# Reading the interface of a minibinder for a response regulator

The target is a response regulator receiver domain-containing protein from Pseudonocardia oroxyli.

Target sequence: MADTVRVLVVDDDAVVRFGLTMMLRGAPDVEVVAEAGDGAEAIALVEGGHDTRAHTARRRLGLLADRERQVALEIGAGRSNAEIAARRHIGLATVKTHVSAILAKLDLNNRVQVALLVHDADLDAGP

Starting binder, 63 residues: SPNLPVEFKLIKDKDGKRVDLIIHVRSKNYSEEEFKEIIREIADFLEKENLVSEETVRYLKSL

Predicted complex (target, then binder):
Amino acid sequence: MADTVRVLVVDDDAVVRFGLTMMLRGAPDVEVVAEAGDGAEAIALVEGGHDTRAHTARRRLGLLADRERQVALEIGAGRSNAEIAARRHIGLATVKTHVSAILAKLDLNNRVQVALLVHDADLDAGP
Amino acid sequence: SPNLPVEFKLIKDKDGKRVDLIIHVRSKNYSEEEFKEIIREIADFLEKENLVSEETVRYLKSL
Repeated sequence: MADTVRVLVVDDDAVVRFGLTMMLRGAPDVEVVAEAGDGAEAIALVEGGHDTRAHTARRRLGLLADRERQVALEIGAGRSNAEIAARRHIGLATVKTHVSAILAKLDLNNRVQVALLVHDADLDAGP
Repeated sequence: SPNLPVEFKLIKDKDGKRVDLIIHVRSKNYSEEEFKEIIREIADFLEKENLVSEETVRYLKSL
């Protein structure tokens, strides 16, 4: 009936939450519009809009060096390390080094979590 | 079958143009089989509420 259902995923484990989000985004009539670590945060996002989550995510991405942030944005666009290397005209090993630095600086465990943060930063942004 | 704690809260705006679904998962055990079960429960809920196409239900259940 509706063209898309807007979904908010809540789990206190960021890896589980991101995995569910990525699987759900494989469905064209599902749009994951926000993620929260607990139910109170989820209700606040629905009632108050999504701009606070986006602002927090943009602030965290701002902690990265320019090159690292550019690689993080490519990860958020769904590009593989090989695709990033080709697009940025850098070696694959260099991309892997940037990914490791991104994970360390943001205290994240895997590239899937990086893509989540990038998506959060873009929740209310234009093109 | 074994069930993970998955809770759903369906929110529709007054005009029915927007549907917000909160999916709350409280599992601390994240085996591949548990992920599949969570997705199946989500798919079953989406199907029951007629929120997505049959194609989407089949996609989710195939994961």

The binder's second strand pairs with a target strand, with binder L21, I23 and V25 making backbone hydrogen bonds to target R6, L8 and V10. Binder F35, I38 and I39, in the first helix, cover target V16, L20 and M23. Farther along, binder S53 and T56 hydrogen-bond to target D29, and binder Y59 lies against target G26 and A27.

All structures and binding effects here come from computer modelling, and none is measured. Each variant is made from, and compared with, the best design so far, called the parent. Replacements always refer to binder residues.

## 1. L21A and I23E

Binder L21 and I23 pair with the target strand and flank target V7. How do L21A and I23E affect predicted recognition?

Prediction: Recognition suffers, and the parent stays. The model cannot place this variant reliably. Shrinking one hydrophobic side chain and charging the other probably undermines the strand pairing.

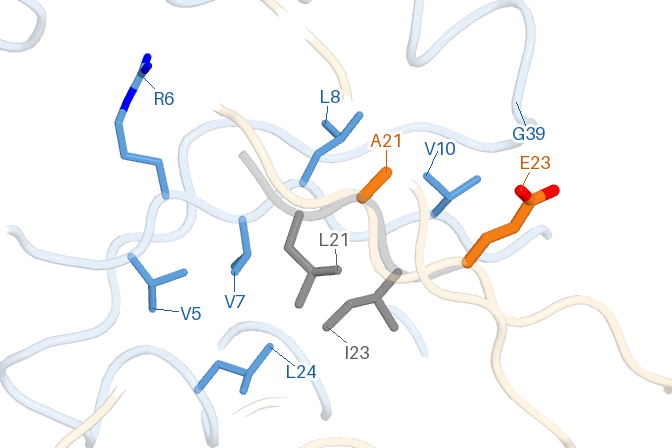
L21A and I23E near target V7, L8 and V10, with old side chains gray, new ones orange and target residues blue. These views use one predicted model apiece and draw its polar contacts as dashes; the text goes by what most predictions agree on, which may be fewer bonds.

## 2. H24S and I38M

Binder H24, in the pairing strand, touches target V10, while helix residue I38 meets target L20. With H24S and I38M, is binding expected to be better or worse?

Prediction: Neither; it is about the same, and the parent stays. Methionine keeps the L20 contact, serine only grazes V10, and small gains and losses elsewhere may cancel.

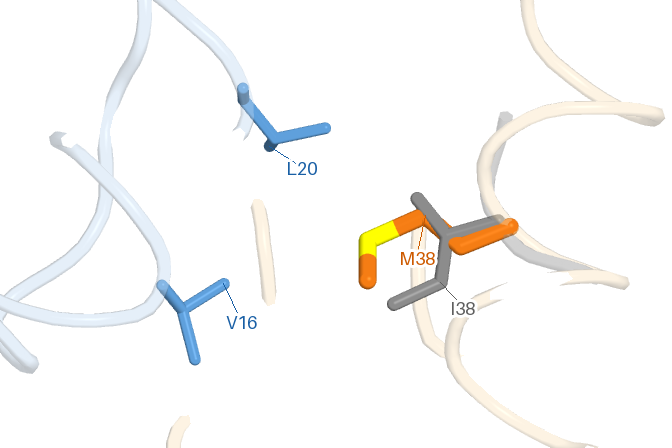
I38M beside target V16 and L20.

## 3. I42K, Y59F and L63V

Binder I42 brushes target L24. Binder Y59 lies on target G26 and A27 and hydrogen-bonds to the backbone of target M23, which binder L63 also touches. Do I42K, Y59F and L63V hurt predicted binding?

Prediction: Yes, severely, so the parent stays. No dependable pose emerges. A charge beside a hydrophobic patch, a missing hydroxyl and a shorter terminal side chain could each contribute.

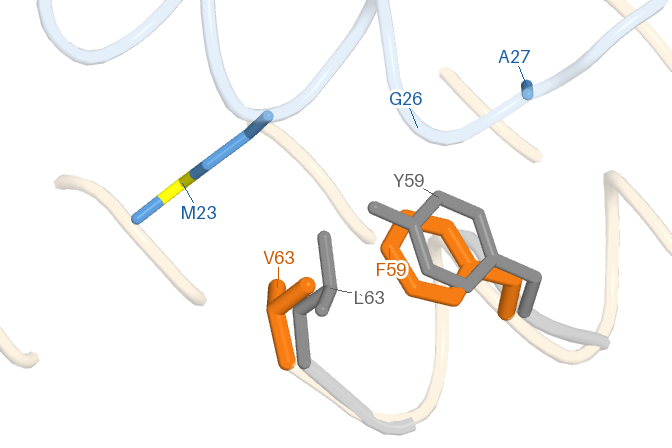
Y59F and L63V laid onto the parent's pose, near target M23, G26 and A27.

## 4. V25I and F35I

Binder V25 pairs with target V10 and touches target D11 and L20; helix residue F35 covers target V16 and L20. Is modelled binding diminished by V25I with F35I?

Prediction: No, it is essentially unchanged, and the parent stays. Binder I25 keeps all of valine's contacts, whereas I35 only skims L20. The aromatic ring seems dispensable, at least in this combination.

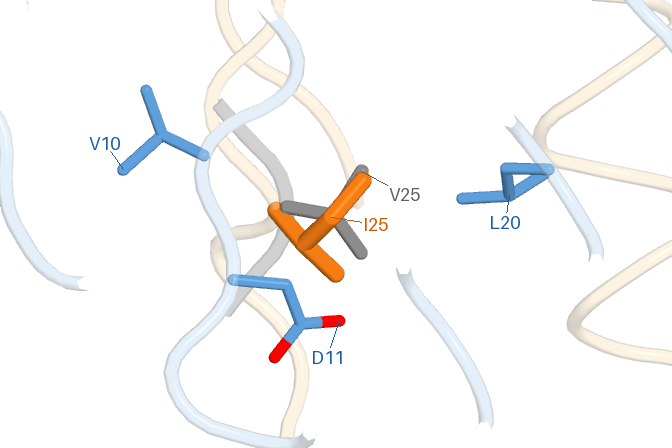
V25I beside target V10, D11 and L20.

## 5. L21E, I22N and K28N

Binder L21 lies against target V7, I22 meets target L8 and V46, and loop residue K28 has no regular partner. Are L21E, I22N and K28N together positive, negative or null for predicted affinity?

Prediction: Strongly negative, most likely; the parent stays. The binder's position becomes uncertain. Polar groups at both strand positions would be costly to bury against hydrophobic target residues, a plausible cause.

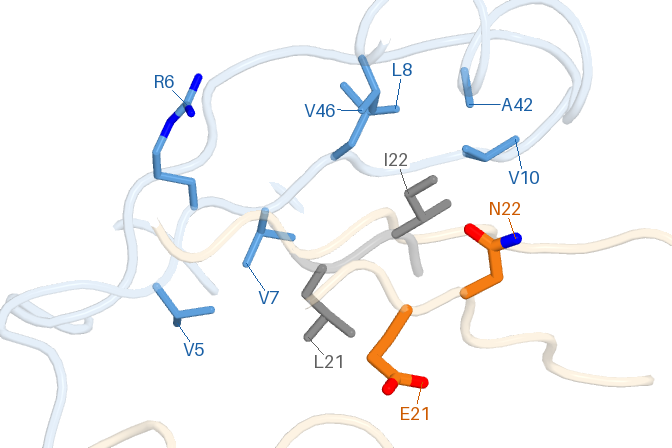
L21E and I22N laid onto the parent's pose, near target V7, L8 and V46.

## 6. D20W and Y30I

Binder D20 forms a salt bridge with target R6, and loop residue Y30 touches target D13 and V16. What do D20W and Y30I do to modelled recognition?

Prediction: It looks essentially the same, and the parent stays. Tryptophan spreads over target R6, V33, V46 and H50, while isoleucine keeps only V16. Binder D13 now forms a salt bridge with R6, perhaps compensating for the lost one.

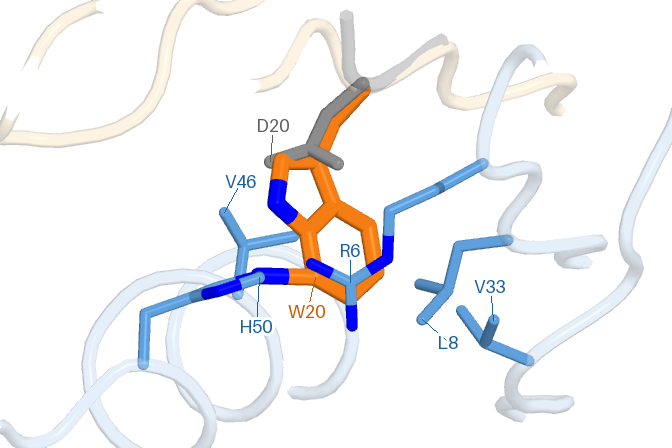
D20W among target R6, V33, V46 and H50.

## 7. L21P and Y59T

Binder L21 makes backbone hydrogen bonds with target R6 and L8, and Y59 reaches the backbone of target M23. Is a variant with L21P and Y59T predicted to bind better or worse?

Prediction: Worse, and the parent stays. The model settles on no trustworthy arrangement. Proline lacks the backbone NH used in strand pairing, and threonine is probably too short to stand in for tyrosine.

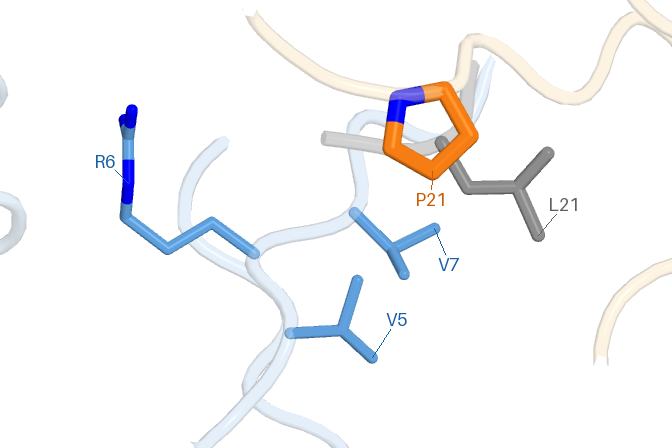
L21P beside target V5, R6 and V7.

## 8. L21S, I22L and V25I

In the pairing strand, binder L21 contacts target V7, I22 contacts target L8 and V46, and V25 contacts target D11 and L20. Do L21S, I22L and V25I harm computed binding?

Prediction: Yes, binding suffers, and the parent stays. The pose is unreliable. V25I was tolerated in variant 4, so suspicion falls on the small, polar serine and the reshaped side chain at 22.

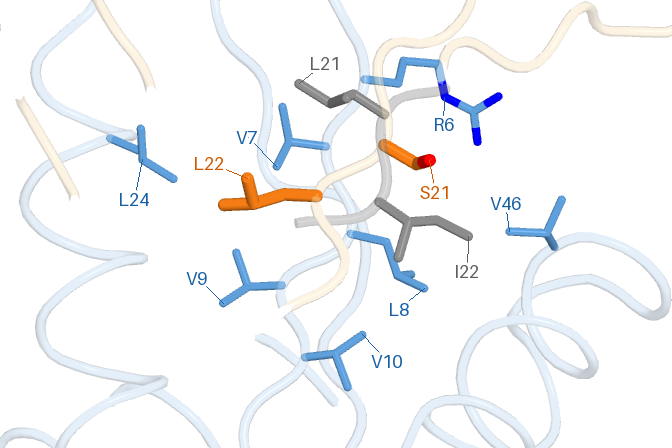
L21S and I22L laid onto the parent's pose, near target V7, L8 and V46.

## 9. I39F

Binder I39, in the first helix, rests on target L20 and M23. Is predicted binding diminished in the I39F variant?

Prediction: No, it is enhanced, and this variant becomes the parent. Phenylalanine keeps both contacts and also reaches target L24. The larger ring probably fills this hydrophobic face of the target helix more completely.

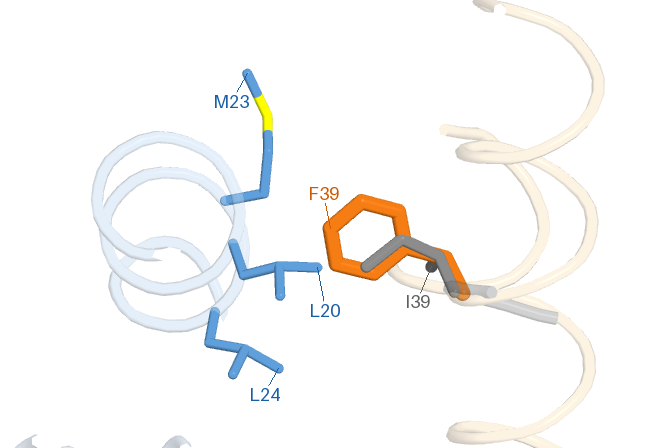
I39F against target L20, M23 and L24.

## 10. I22L and I38M

In the new parent, binder I22 nestles against target A42, I43 and V46, while I38 grazes target L20. Is I22L with I38M positive, negative or null for modelled affinity?

Prediction: Negative, most likely, so the parent stays. Leucine keeps A42 but trades I43 and V46 for target L8 and V10. Methionine finds no lasting partner, and binder V25 and F35 lose L20. Since I38M was tolerated in variant 2, isoleucine's shape at 22 may be what matters, though neither replacement is tested alone.

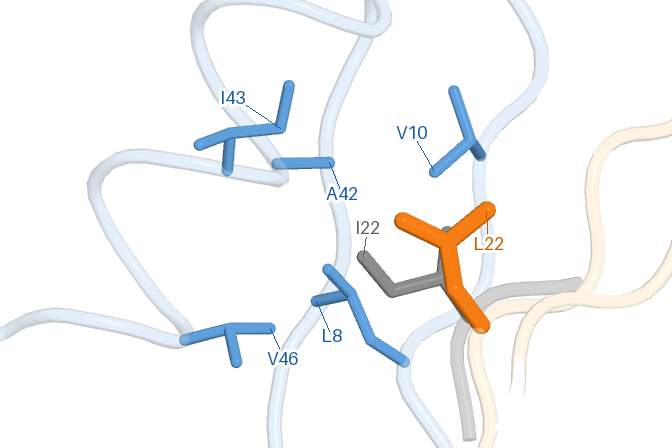
I22L among target L8, V10, A42, I43 and V46.

## 11. K9I and Y59Q

Binder K9, in the first strand, brushes target I43. Binder Y59 covers target M23, G26 and A27 and hydrogen-bonds to the M23 backbone. How do K9I and Y59Q change predicted recognition?

Prediction: Recognition suffers, and the parent stays. Binder I9 remains marginal. Glutamine hydrogen-bonds to the G26 backbone but gives up the ring's packing, and binder T56 loses A27. A hydrogen bond alone seems a poor substitute for tyrosine.

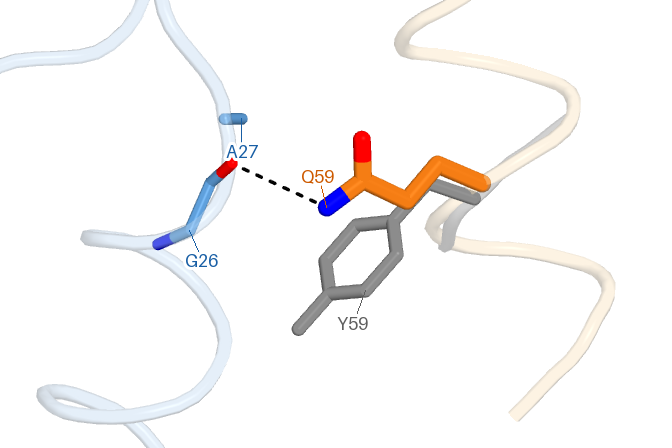
Y59Q beside target G26 and A27.

## 12. I11Y and K14R

Binder loop residue I11 touches target V46, while K14 has no consistent contact. How is a variant with I11Y and K14R expected to bind, compared with the parent?

Prediction: Better, and both replacements pass into the new parent. Tyrosine keeps V46, extends to target E47 and H50, and hydrogen-bonds to E47. Binder D13 and D20 also gain hydrogen bonds to H50. Arginine remains unengaged, so tyrosine, which suits a partly hydrophobic and partly polar surface, is the likelier contributor, though it is not tested separately.

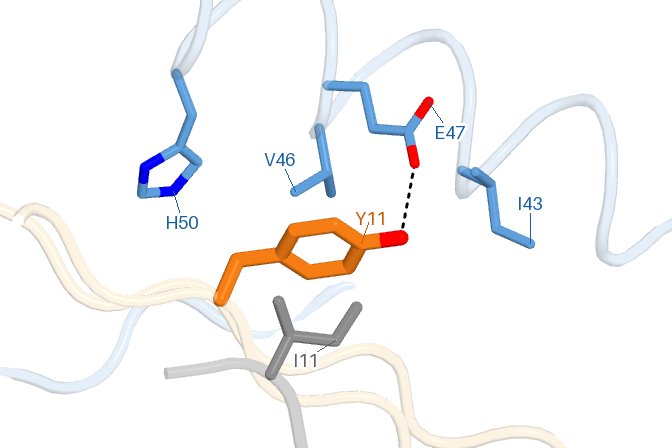
I11Y near target I43, V46, E47 and H50.

## 13. Y30F, I38T and L63A

Binder Y30 now hydrogen-bonds to target D11 and touches target V16. Binder I38 skims target L20, and L63 meets target M23. Do Y30F, I38T and L63A hurt modelled binding?

Prediction: Yes, binding drops, and the parent stays. The hydrophobic contacts at these positions persist, but phenylalanine cannot bond to D11, and binder K28 loses a salt bridge to target D12. Those losses may matter, although Y30I was tolerated in variant 6, and the smaller side chains at 38 and 63 may share the cost.

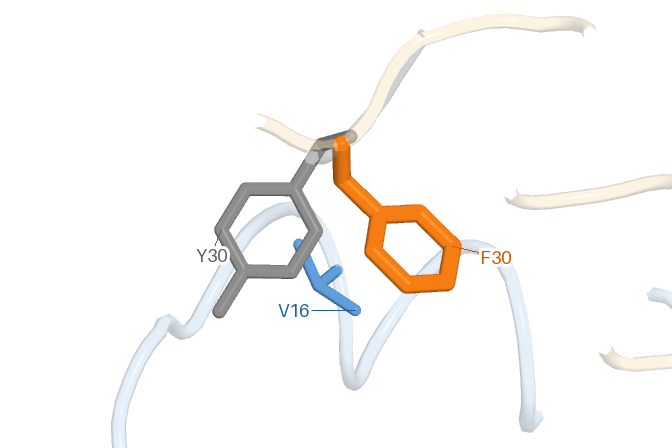
Y30F beside target V16.

## 14. R18W

Binder loop residue R18 lies against target R6, G49 and H50, hydrogen-bonding to the G49 backbone despite the like charge of R6. Is computed binding diminished in the R18W variant?

Prediction: Yes, greatly, and the parent stays. Tryptophan leaves those partners for target R59, while binder Y11 and D13 lose H50. The flexible, polar arginine apparently helps seat this loop in a way the bulky ring cannot.

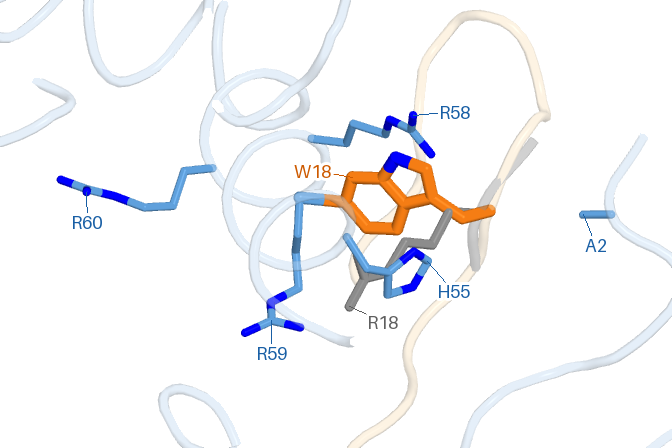
R18W near target H55, R58, R59 and R60.

## 15. K12D, H24N and E41R

Binder loop residue K12 grazes target H50, H24 touches target V10, and helix residue E41 has no regular partner. Are K12D, H24N and E41R positive, negative or null for predicted affinity?

Prediction: Strongly positive, most likely, and all three enter the new parent. Asparagine keeps V10, while neither new charged residue holds a target contact. Binder K17 and V19 now reach target V46, and V19 also meets target L8, as binder Y11 and D13 release H50. The loop may sit better, but the contacts do not explain so large a gain or single out one replacement.

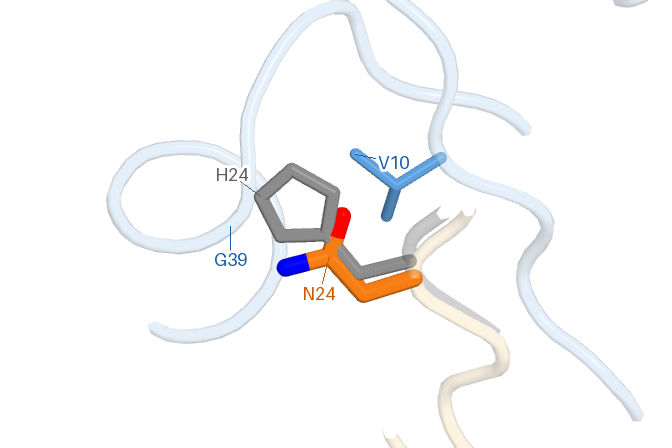
H24N near target V10 and G39.

## 16. L21M and I23H

Binder L21 and I23 flank target V7 and pair with the backbone of target R6, L8 and V10. What do L21M and I23H do to computed recognition?

Prediction: It suffers greatly, and the parent stays. The binder shifts: methionine retains only the backbone link to L8, and histidine trades its strand pairing for contacts with V10 and target D11, including a hydrogen bond to the latter. Both leave V7, suggesting that the original aliphatic pair holds the strand in place.

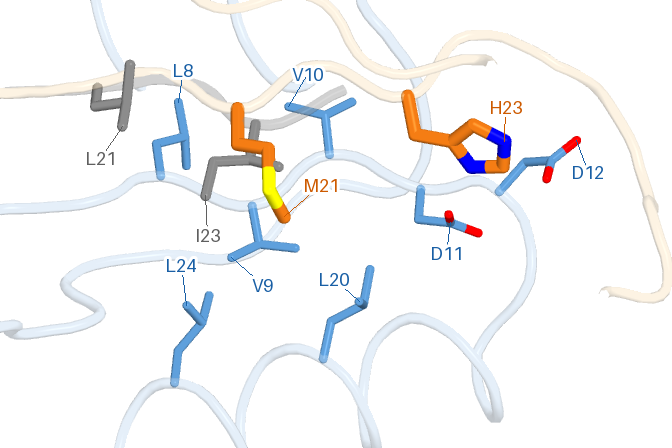
L21M and I23H near target L8, V10 and D11.

## 17. I42P

Binder I42, in the first helix, sits against target L24. Is the I42P variant modelled as binding better or worse?

Prediction: Far worse; the parent stays. Proline loses L24 and only brushes target L20 and M23, and even distant binder Y11 loses target E47. Proline probably distorts the helix as well as removing a hydrophobic contact.

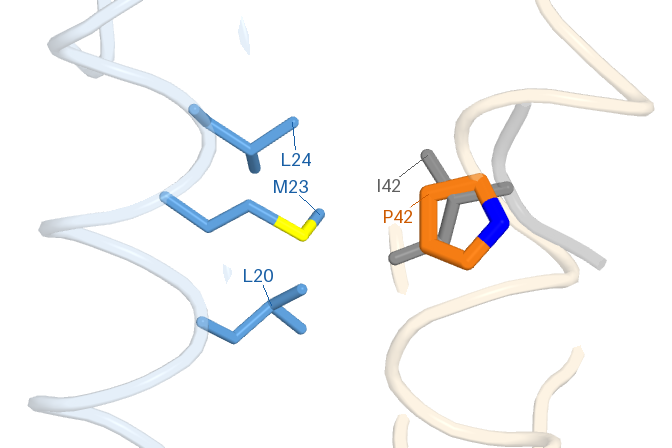
I42P near target L20, M23 and L24.

## 18. N24A and F39Y

Binder N24 touches target V10, and F39 covers target L20, M23 and L24. Do N24A and F39Y harm predicted binding?

Prediction: Yes, binding suffers, and the parent stays. Alanine keeps V10, but tyrosine no longer reaches L24, and binder Y11 loses target E47. The added hydroxyl may suit this hydrophobic patch poorly, although the loss of asparagine could also count.

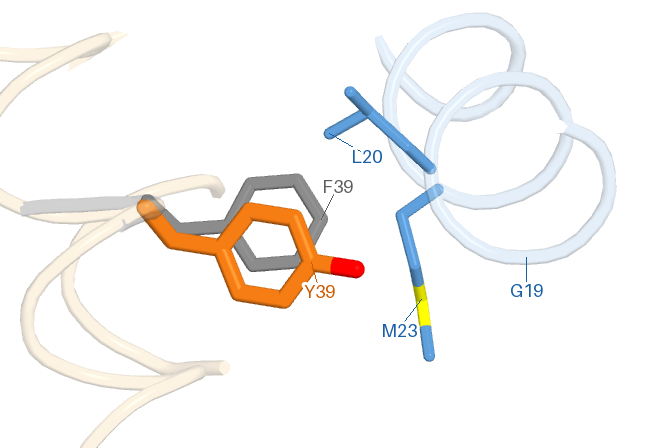
F39Y beside target G19, L20 and M23.

## 19. S27Y

Binder S27, in the loop after the pairing strand, has no lasting target contact. Is modelled binding diminished in the S27Y variant?

Prediction: Yes, sharply, and the parent stays. Tyrosine merely grazes target D11, while binder K17 and V19 lose target V46. Local contacts do not explain the drop; the loop may need a small residue to keep its shape.

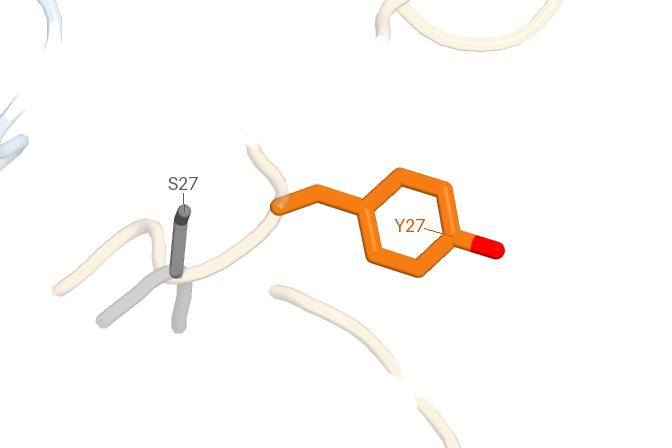
S27Y, with no target residue close enough to be drawn.

## The resulting design

Variant 15 is the best overall, carrying I11Y, K12D, K14R, H24N, I39F and E41R. It is predicted to bind far better than the starting design, and the model is confident of its interface.

Final sequence: SPNLPVEFKLYDDRDGKRVDLIINVRSKNYSEEEFKEIFRRIADFLEKENLVSEETVRYLKSL

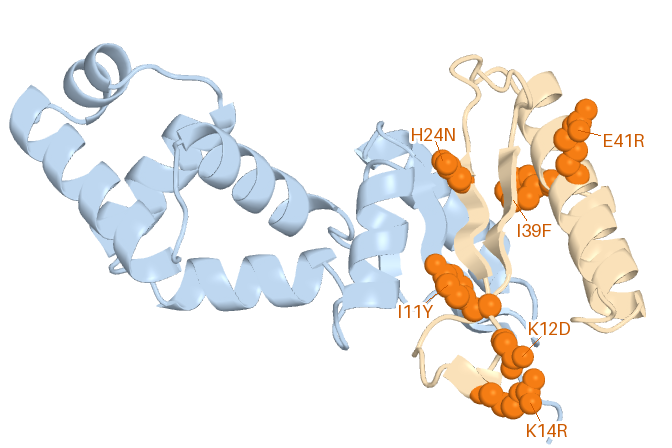
The final complex, with the target pale blue, the binder pale orange and side chains that differ from the start as orange spheres.

## What the target wants

The predictions favor an intact strand pairing with target R6, L8 and V10, supported by binder L21 and I23 against target V7 and binder I22 against target A42, I43 and V46. Every variant altering these positions fares worse, though always with several replacements at once. Binder position 25 accepts valine or isoleucine.

On the target's L20, M23 and L24 face, the predictions favor hydrophobic side chains: phenylalanine at binder 39, the one improvement shown in isolation, and isoleucine at 42. Tyrosine, offering both a ring and a hydrogen bond, appears to suit binder 11 near target V46 and E47, and binder 59 near target M23, G26 and A27. At the edges, the best design keeps binder S53 and T56 bonded to target D29 and binder R18 paired with target D51. Its D12, N24 and R41 are supported only as a set.

The predictions argue against small or polar residues at binder 21 to 23, proline in the pairing strand or first helix, and bulky rings at binder 18 or 27, even where the existing residue seems to touch nothing.